The binder, an antibody Fv, covers a patch of strands, loops and short helical segments on a phytocyanin domain-containing protein from the BOP clade of grasses. All structures are computed, and each verdict on binding comes from a predicted score for the interface, with nothing measured.

Target: MWRCLCMSMLFKYSPSAHNVVAVNAAGYKSCSAPRGAKVYKSGSDRVTLARGTNYFICSFPGHCQAGMKIAVTAA

Starting design: VH: EVQLVESGPALVKPTQTLTLTCSFSGFSLSTTNGIASWIRQPPGKALEWLALITLSTRPEYITYSSSLKTRLTISKDTSKSQVVLTMTNMDPVDTATYYCARKDDSEDYSFASLDLWGRGTLVTVSS VL: QPVLTQPPSASGTPGQRVTISCSGSSSDVFFFGASWYQQVPGTAPKLLIYGSSKRPSGVPDRFSGSKSATSASLAISGLQSEDEADYYCAAVDLSGDPSAVFGGGTKLTVL

Predicted starting complex, target first:
Amino acid sequence: MWRCLCMSMLFKYSPSAHNVVAVNAAGYKSCSAPRGAKVYKSGSDRVTLARGTNYFICSFPGHCQAGMKIAVTAA
Amino acid sequence: EVQLVESGPALVKPTQTLTLTCSFSGFSLSTTNGIASWIRQPPGKALEWLALITLSTRPEYITYSSSLKTRLTISKDTSKSQVVLTMTNMDPVDTATYYCARKDDSEDYSFASLDLWGRGTLVTVSS
Amino acid sequence: QPVLTQPPSASGTPGQRVTISCSGSSSDVFFFGASWYQQVPGTAPKLLIYGSSKRPSGVPDRFSGSKSATSASLAISGLQSEDEADYYCAAVDLSGDPSAVFGGGTKLTVL
Repeated sequence: MWRCLCMSMLFKYSPSAHNVVAVNAAGYKSCSAPRGAKVYKSGSDRVTLARGTNYFICSFPGHCQAGMKIAVTAA
Repeated sequence: EVQLVESGPALVKPTQTLTLTCSFSGFSLSTTNGIASWIRQPPGKALEWLALITLSTRPEYITYSSSLKTRLTISKDTSKSQVVLTMTNMDPVDTATYYCARKDDSEDYSFASLDLWGRGTLVTVSS
Repeated sequence: QPVLTQPPSASGTPGQRVTISCSGSSSDVFFFGASWYQQVPGTAPKLLIYGSSKRPSGVPDRFSGSKSATSASLAISGLQSEDEADYYCAAVDLSGDPSAVFGGGTKLTVL
């Protein structure tokens, strides 16, 4: 491993039906966002990933519980 | 061994309502997080997703194929370890093998990532 | 017009590498990654790939997946005669209420 590369991820979606909420591992499992969680809702969001596992959920009612969430690992 | 088994009529008449049951064995729906889905496949054709329902005591969530949602109802009976699909107003074009499948919540699967499938049941809608 | 488009067929010879593409009508269909299924005739589909590149336990590492802007790809290295099957991609459609969508399938022939 020569260096930690900062990766970005483009999230494209219909903003009337979805959002993207950055959460920690506990919030990912419980489908809850902590107070002050970063929320993306434009429908086209470029997000810089931190090294390690980055957790995102959709906070629209029922979406995360149905599996609309993703964990992305950046080296 | 965890298994899913579809059951229901092999033959229905046009306009009748189809009721299919997916029976889960080898684990309890009341303690299993995840989702169940129904998928169909007309003979020689592609897979078509129909509906999903969440399995555990989490808030229940249900969604349907947009083109078929007025004809579909999905439900669960956790005491019987069953998920049920009802499809109204059957037509010969609805002839297909109907599968139930589940997504396990212990993996980071989307609800398009169904890790366990039943063997399917062929439903023929008479002309 | 289909949300996911696959070539109707693909072929290869034993030992070679074959790729199968899945093109999305928009980039939002791969937000939660692509899934890939193998269906041997007469059997239920089997999940091969989730999250565009991850394998469930028990799937050989000769099956691999990748994603670019609006497409996903399944690669099969060391092709074997038992790999002859239909292959489907799948994704979550983000254009409205949550729904899953399958591609039209690709029939793989091992020559």

Binder residues are marked HC (heavy chain) or LC (light chain) and numbered sequentially along each chain; unmarked residues belong to the target. Initially, the HC gathers around Gly62, His63 and Ala66 and reaches Tyr28. The LC covers Phe11 to Ser14, His18, His63, Met68 and Lys69. Each variant is compared with the baseline, the best design so far.

LC Asp28Trp with LC Ser95Thr is about level with the baseline by the score. LC Trp28 lies against Lys12 as the aspartate does, and LC position 95 still only grazes Ser14. The added bulk finds no new partner.

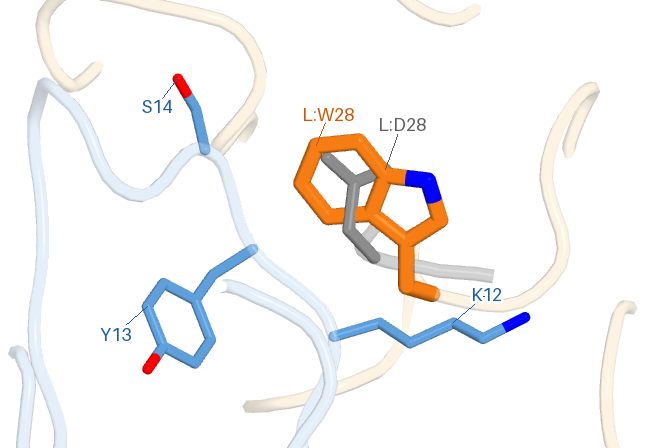
LC Asp28Trp near Lys12, Tyr13 and Ser14, with the old side chain gray, the new one orange and target residues blue. Each close-up shows one of several predicted models, with close polar atoms joined by dashes; the text follows the consensus of the predictions, so the two can differ.

HC Ser56Thr, HC Glu60Thr, HC Ser110Thr and LC Leu94Ile leave expected binding essentially unchanged. The first two make no lasting target contact, and the third is peripheral. LC Ile94 keeps the packing on His18 but loses Tyr13 and the hydrogen bonds to Ser14 and His18. A new backbone hydrogen bond between HC Phe111 and Ala66 may compensate.

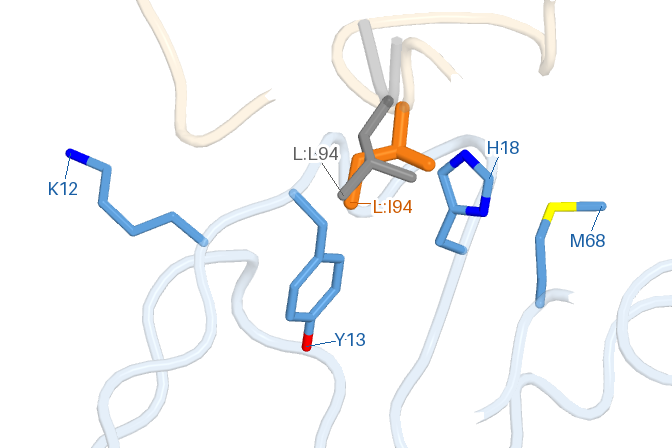
LC Leu94Ile beside Lys12, Tyr13, His18 and Met68.

The variant with HC Tyr61His, LC Ser27Asp and LC Ser95Gln is inferior by the score. It cannot be placed reliably, so its contacts are unknown. Both serines sit at the margin, whereas HC Tyr61 rests on Gly62, His63 and Ala66, making the smaller ring the likeliest cause.

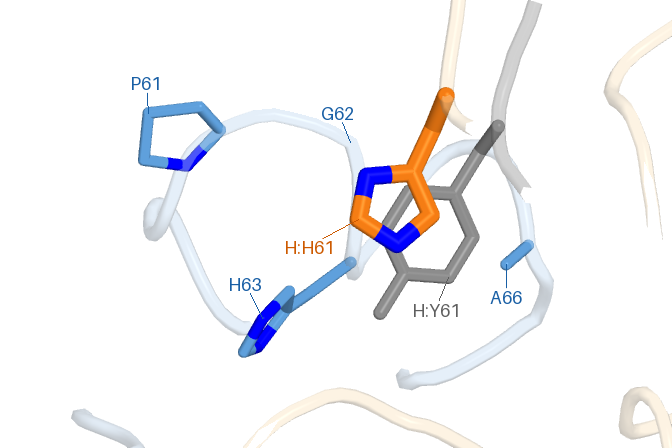
HC Tyr61His near Pro61, Gly62, His63 and Ala66.

Combining HC Tyr61Met, HC Asp108Trp and LC Pro98Asn gives what is expected to be a much weaker binder. Its docking is uncertain. Three contacts change at once: the tyrosine's, HC Asp108 on Tyr28, and LC Pro98 on His63 and Met68. Any could be responsible.

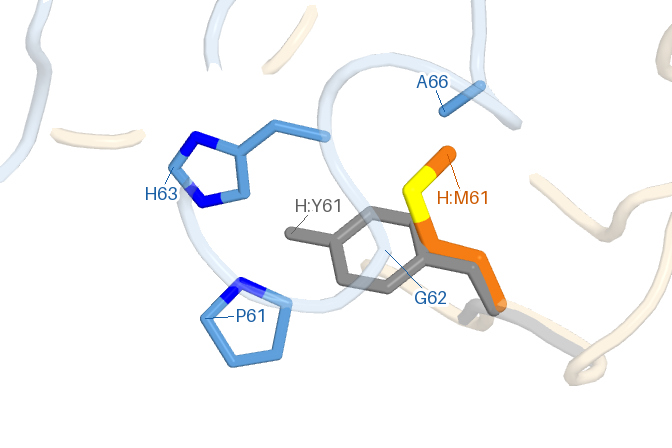
HC Tyr61Met, overlaid on the baseline pose, with Pro61, Gly62, His63 and Ala66.

With HC Ile35Tyr, HC Asp108Met and LC Pro98Lys, the design is far inferior by the score. No dependable pose emerges, even with HC Tyr61 intact. Tyrosine may crowd Ala66, which HC Ile35 contacts, and lysine may put a charge against nonpolar Met68.

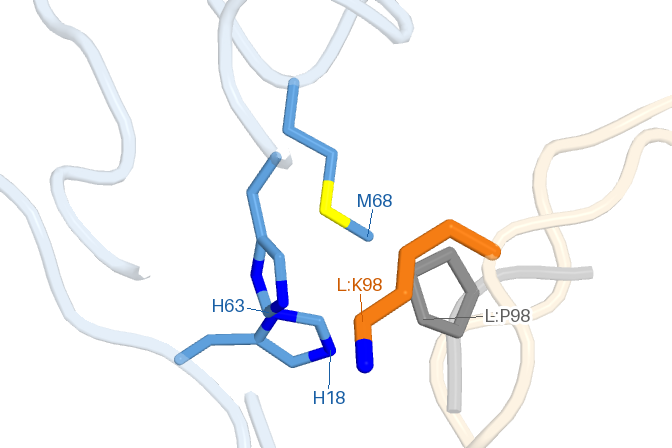
LC Pro98Lys beside His18, His63 and Met68.

HC Tyr61His, HC Asp108Lys, HC Phe111Tyr and LC Ser27Trp are expected to weaken binding greatly. The arrangement of the complex is again unresolved. Besides changing the contacts with Gly62 and Tyr28, the edits add a hydroxyl to the HC ring that meets Ala66 and Met68, a possibly unwelcome polar group.

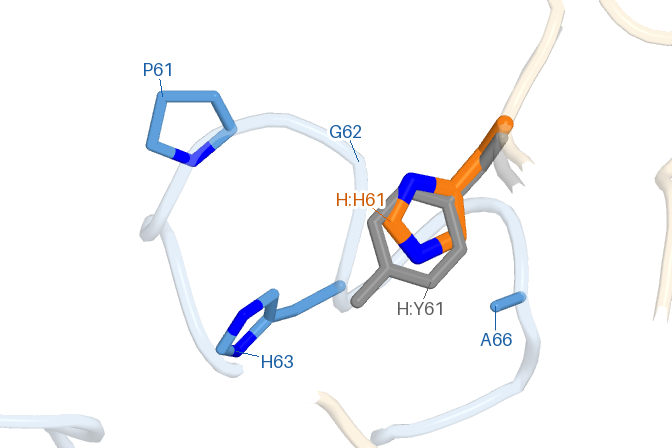
HC Tyr61His, superposed on the baseline pose, with Pro61, Gly62, His63 and Ala66.

HC Thr57Leu with HC Lys103Arg is superior by the score and becomes the baseline. The leucine packs against Gln65, where threonine has no steady partner. The lysine only skims Ala66 and Gly67, but arginine hydrogen-bonds to the backbone of Gln65 and Ala66. Its several donors suit the carbonyls often exposed at a helix end. HC Phe111 also gains contact with Gly67. The two edits' shares are unknown.

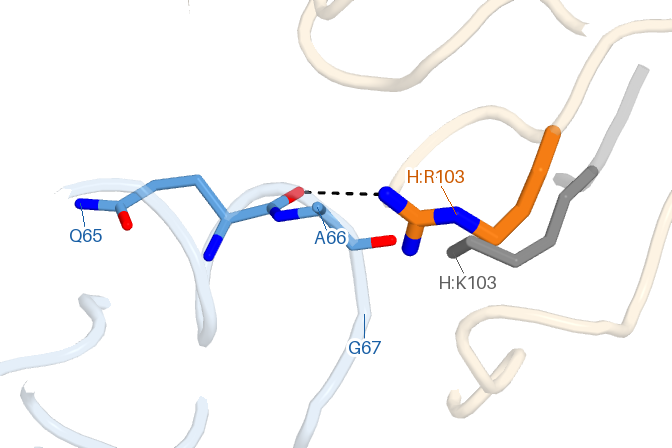
HC Lys103Arg with Gln65, Ala66 and Gly67.

A much weaker binder is expected from HC Thr54Pro plus HC Tyr61Trp. The variant has no trustworthy pose. In the baseline both positions contact Ala66, and the tyrosine also hydrogen-bonds to His63. Proline may distort the HC loop, or tryptophan may not fit the tyrosine's site.

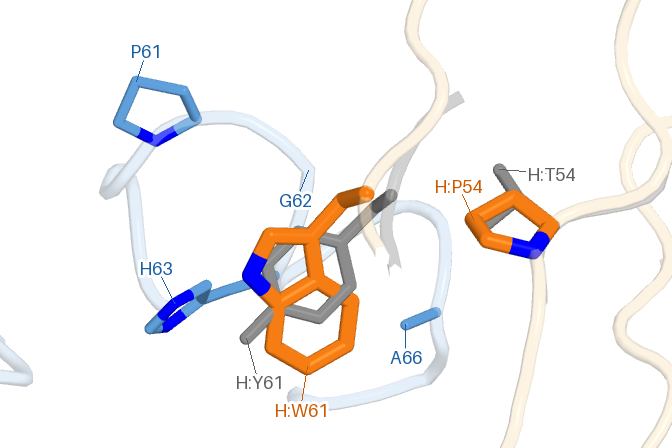
HC Tyr61Trp and HC Thr54Pro, overlaid on the baseline pose, with Pro61, Gly62, His63 and Ala66.

HC Tyr61Arg, HC Ser110Tyr and HC Phe111Glu make a design that is far inferior by the score. Its placement is unclear. Charges replace two aromatic rings that cover Gly62, His63 and Ala66 to Met68, probably a poor match for this largely uncharged surface.

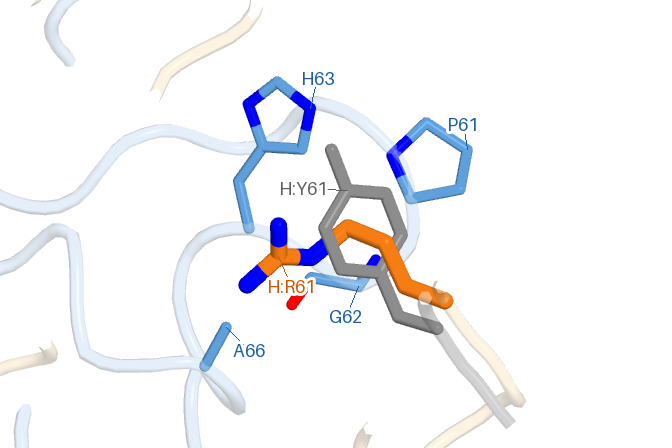
HC Tyr61Arg, superposed on the baseline pose, with Pro61, Gly62, His63 and Ala66.

For HC Tyr61Gln, LC Ser27Glu, LC Asp28Arg and LC Pro98His, expected binding is much weaker. New contacts cannot be assigned with confidence. The tyrosine's packing is given up, a polar ring replaces proline beside Met68, and arginine near Lys12 could be repelled.

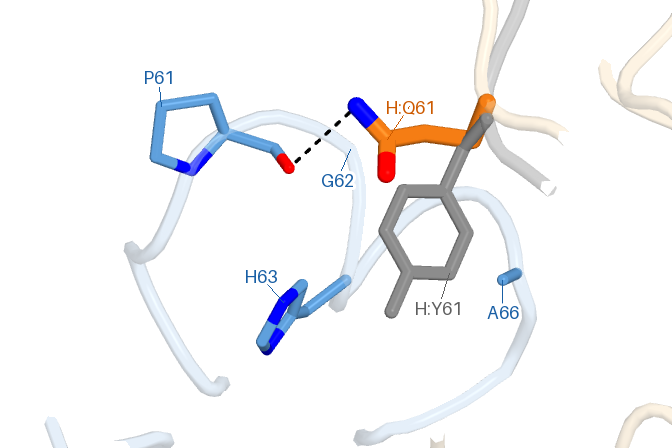
HC Tyr61Gln near Pro61, Gly62, His63 and Ala66.

LC Phe31Ile, LC Phe32Leu and LC Pro98Met are expected to give a stronger binder, and all three are carried forward. LC Ile31 keeps Phe11 and trades Val20 for Lys12. LC Leu32 retains Met68 and Ile70 but leaves Lys69. LC Met98 holds His63 and Met68 and exchanges His18 for Ala66, while LC Leu94 gains Met68. Aliphatic side chains may fit this hydrophobic patch better than rings, enough to outweigh the loss of HC Tyr61's hydrogen bond and of HC Phe111's packing on Ala66 and Met68.

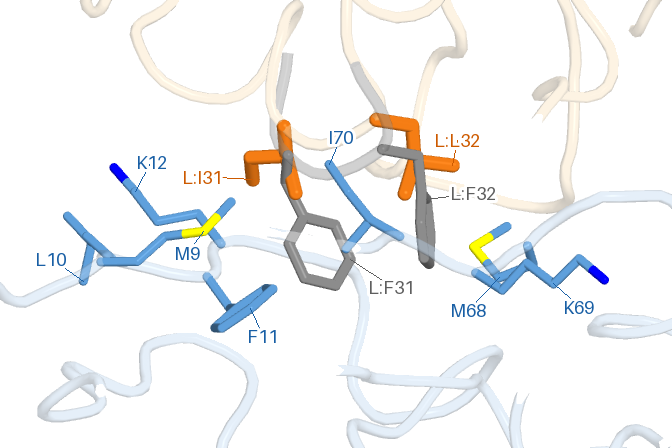
LC Phe31Ile and LC Phe32Leu against Met9 to Lys12 and Met68 to Ile70.

The set HC Ile35Arg, HC Ser110Met, LC Asp28Asn and LC Leu94Met is far inferior by the score. Yet HC Arg35 adds hydrogen bonds to the backbone of Gln65 and Ala66, and LC Asn28 adds one to that of Leu10. LC Met94 loses Tyr13, and LC Ile31 shifts from Lys12 to Met9. These contacts do not explain so large a drop, though HC Arg35 may compete with HC Arg103 for the same carbonyls.

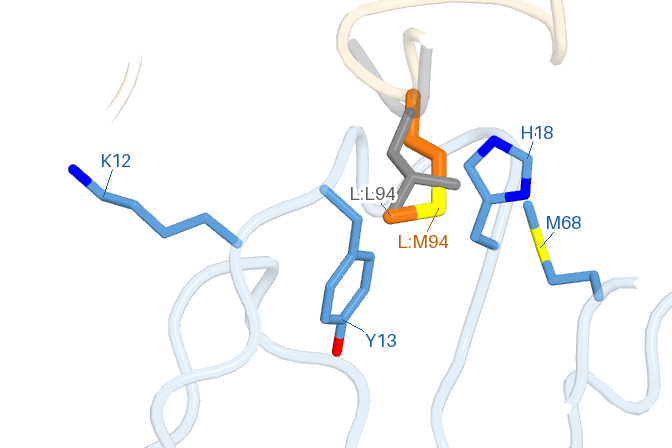
LC Leu94Met beside Lys12, Tyr13, His18 and Met68.

Weaker binding is expected with HC Leu57Thr, HC Ser110Thr and LC Ile31Phe. HC Thr57 still contacts Gln65, and HC Thr110 only brushes Gly67. LC Phe31 keeps Phe11 and swaps Lys12 for Met9 and Ile70. Meanwhile LC Leu32 loses Met68, LC Leu94 loses Tyr13 and LC Met98 loses Ala66, suggesting a shifted fit.

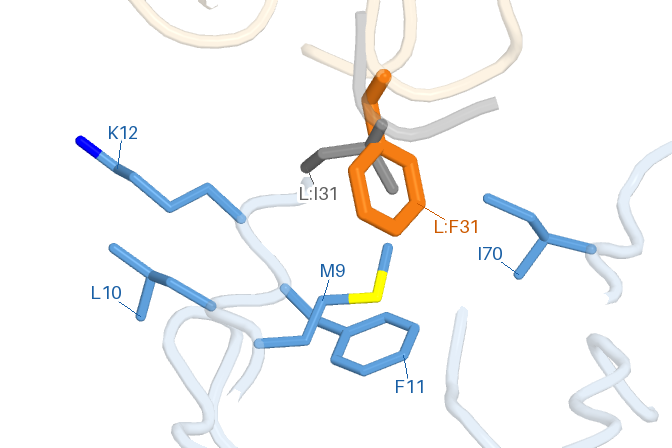
LC Ile31Phe with Met9 to Lys12 and Ile70.

HC Ile35Thr, HC Leu57Thr, LC Ile31Phe and LC Asp97Pro together are inferior by the score. The threonines preserve contact with Ala66 and Gln65, and LC position 97 stays marginal near His18. LC Phe31 again gives up Lys12 for Met9, and LC Met98 loses Ala66.

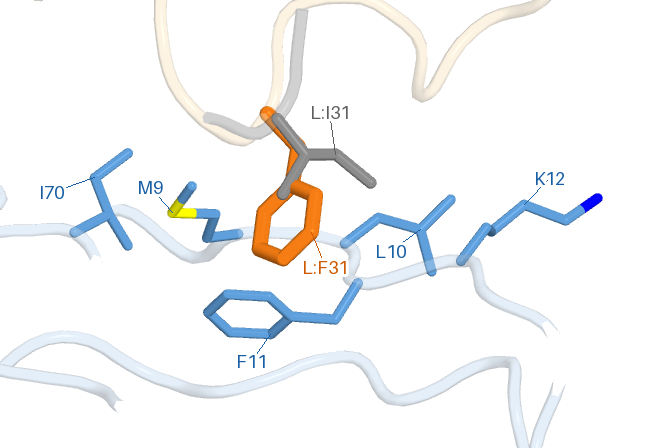
LC Ile31Phe near Met9 to Lys12 and Ile70.

HC Leu57Thr and LC Ile31Phe alone also yield what is expected to be a weaker binder. LC Phe31 and LC Asp28 both lose Lys12, and HC Tyr61 loses Ala66. As in the previous two variants, HC Pro59 gains Pro61 and Gly62 without a net benefit. This pair of reversions could account for all three declines, although which edit matters more is unresolved.

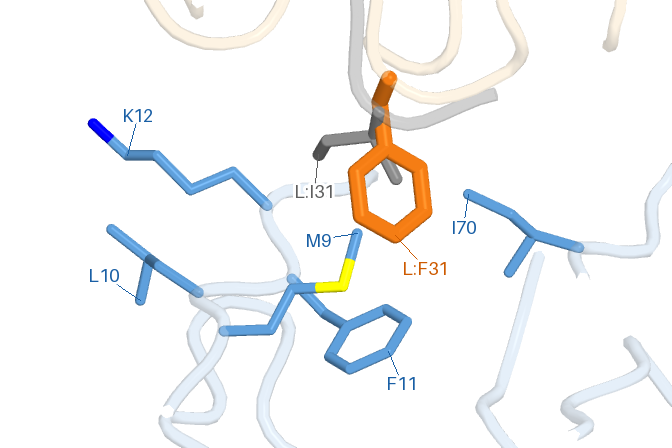
LC Ile31Phe beside Met9 to Lys12 and Ile70.

The variant carrying HC Ile35Ser, HC Asp108Gly, HC Tyr109Leu and LC Val92Thr is superior by the score, and its edits are kept. HC Gly108 replaces packing on Tyr28 with a hydrogen bond from its own backbone. HC Ser35 largely withdraws from Ala66, HC Leu109 remains peripheral, and LC Thr92 makes no steady contact. Elsewhere, HC Ser110 bonds to the Lys69 backbone, HC Arg103 packs on Gly67 and HC Leu57 reaches Gly62, though LC Met98 loses Ala66. Smaller side chains and glycine's flexibility may let the HC loops settle closer, but no single edit can be credited.

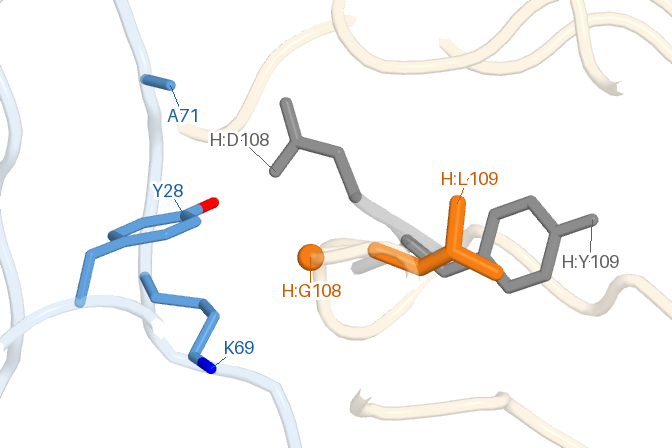
HC Asp108Gly and HC Tyr109Leu with Tyr28, Lys69 and Ala71.

This design is the best overall and is expected to be a much stronger binder than the start. Its interface is predicted with moderate confidence.

Final design: VH: EVQLVESGPALVKPTQTLTLTCSFSGFSLSTTNGSASWIRQPPGKALEWLALITLSLRPEYITYSSSLKTRLTISKDTSKSQVVLTMTNMDPVDTATYYCARRDDSEGLSFASLDLWGRGTLVTVSS VL: QPVLTQPPSASGTPGQRVTISCSGSSSDVFILGASWYQQVPGTAPKLLIYGSSKRPSGVPDRFSGSKSATSASLAISGLQSEDEADYYCAATDLSGDMSAVFGGGTKLTVL

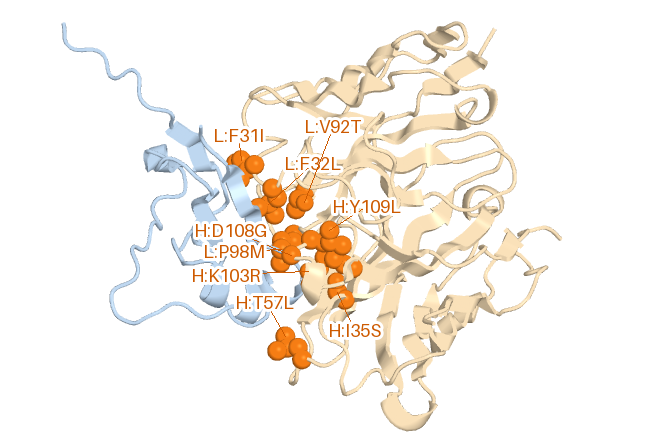
The final complex, with the target pale blue, the binder pale orange and side chains that differ from the start as orange spheres.

The predictions favor close coverage of Gly62 to Gly67. HC Tyr61 and HC Leu57 supply packing, supported by HC Thr54 and HC Phe111, while HC Arg103 bonds to the backbone of Gln65 and Ala66. Beside them, the final model has HC Gly108 bonding to Tyr28, and HC Ser110 and a salt bridge from HC Asp105 engaging Lys69. The patch around Phe11, Met68 and Ile70 appears to prefer aliphatic residues at LC positions 31, 32 and 98, with LC Leu94 covering Tyr13 and Met68.

The predictions argue against replacing HC Tyr61, enlarging HC position 35 or 108, and putting polar or charged residues at LC position 98 or HC position 111. Every such variant is inferior by the score, but each carries other edits, so these cautions remain inferences.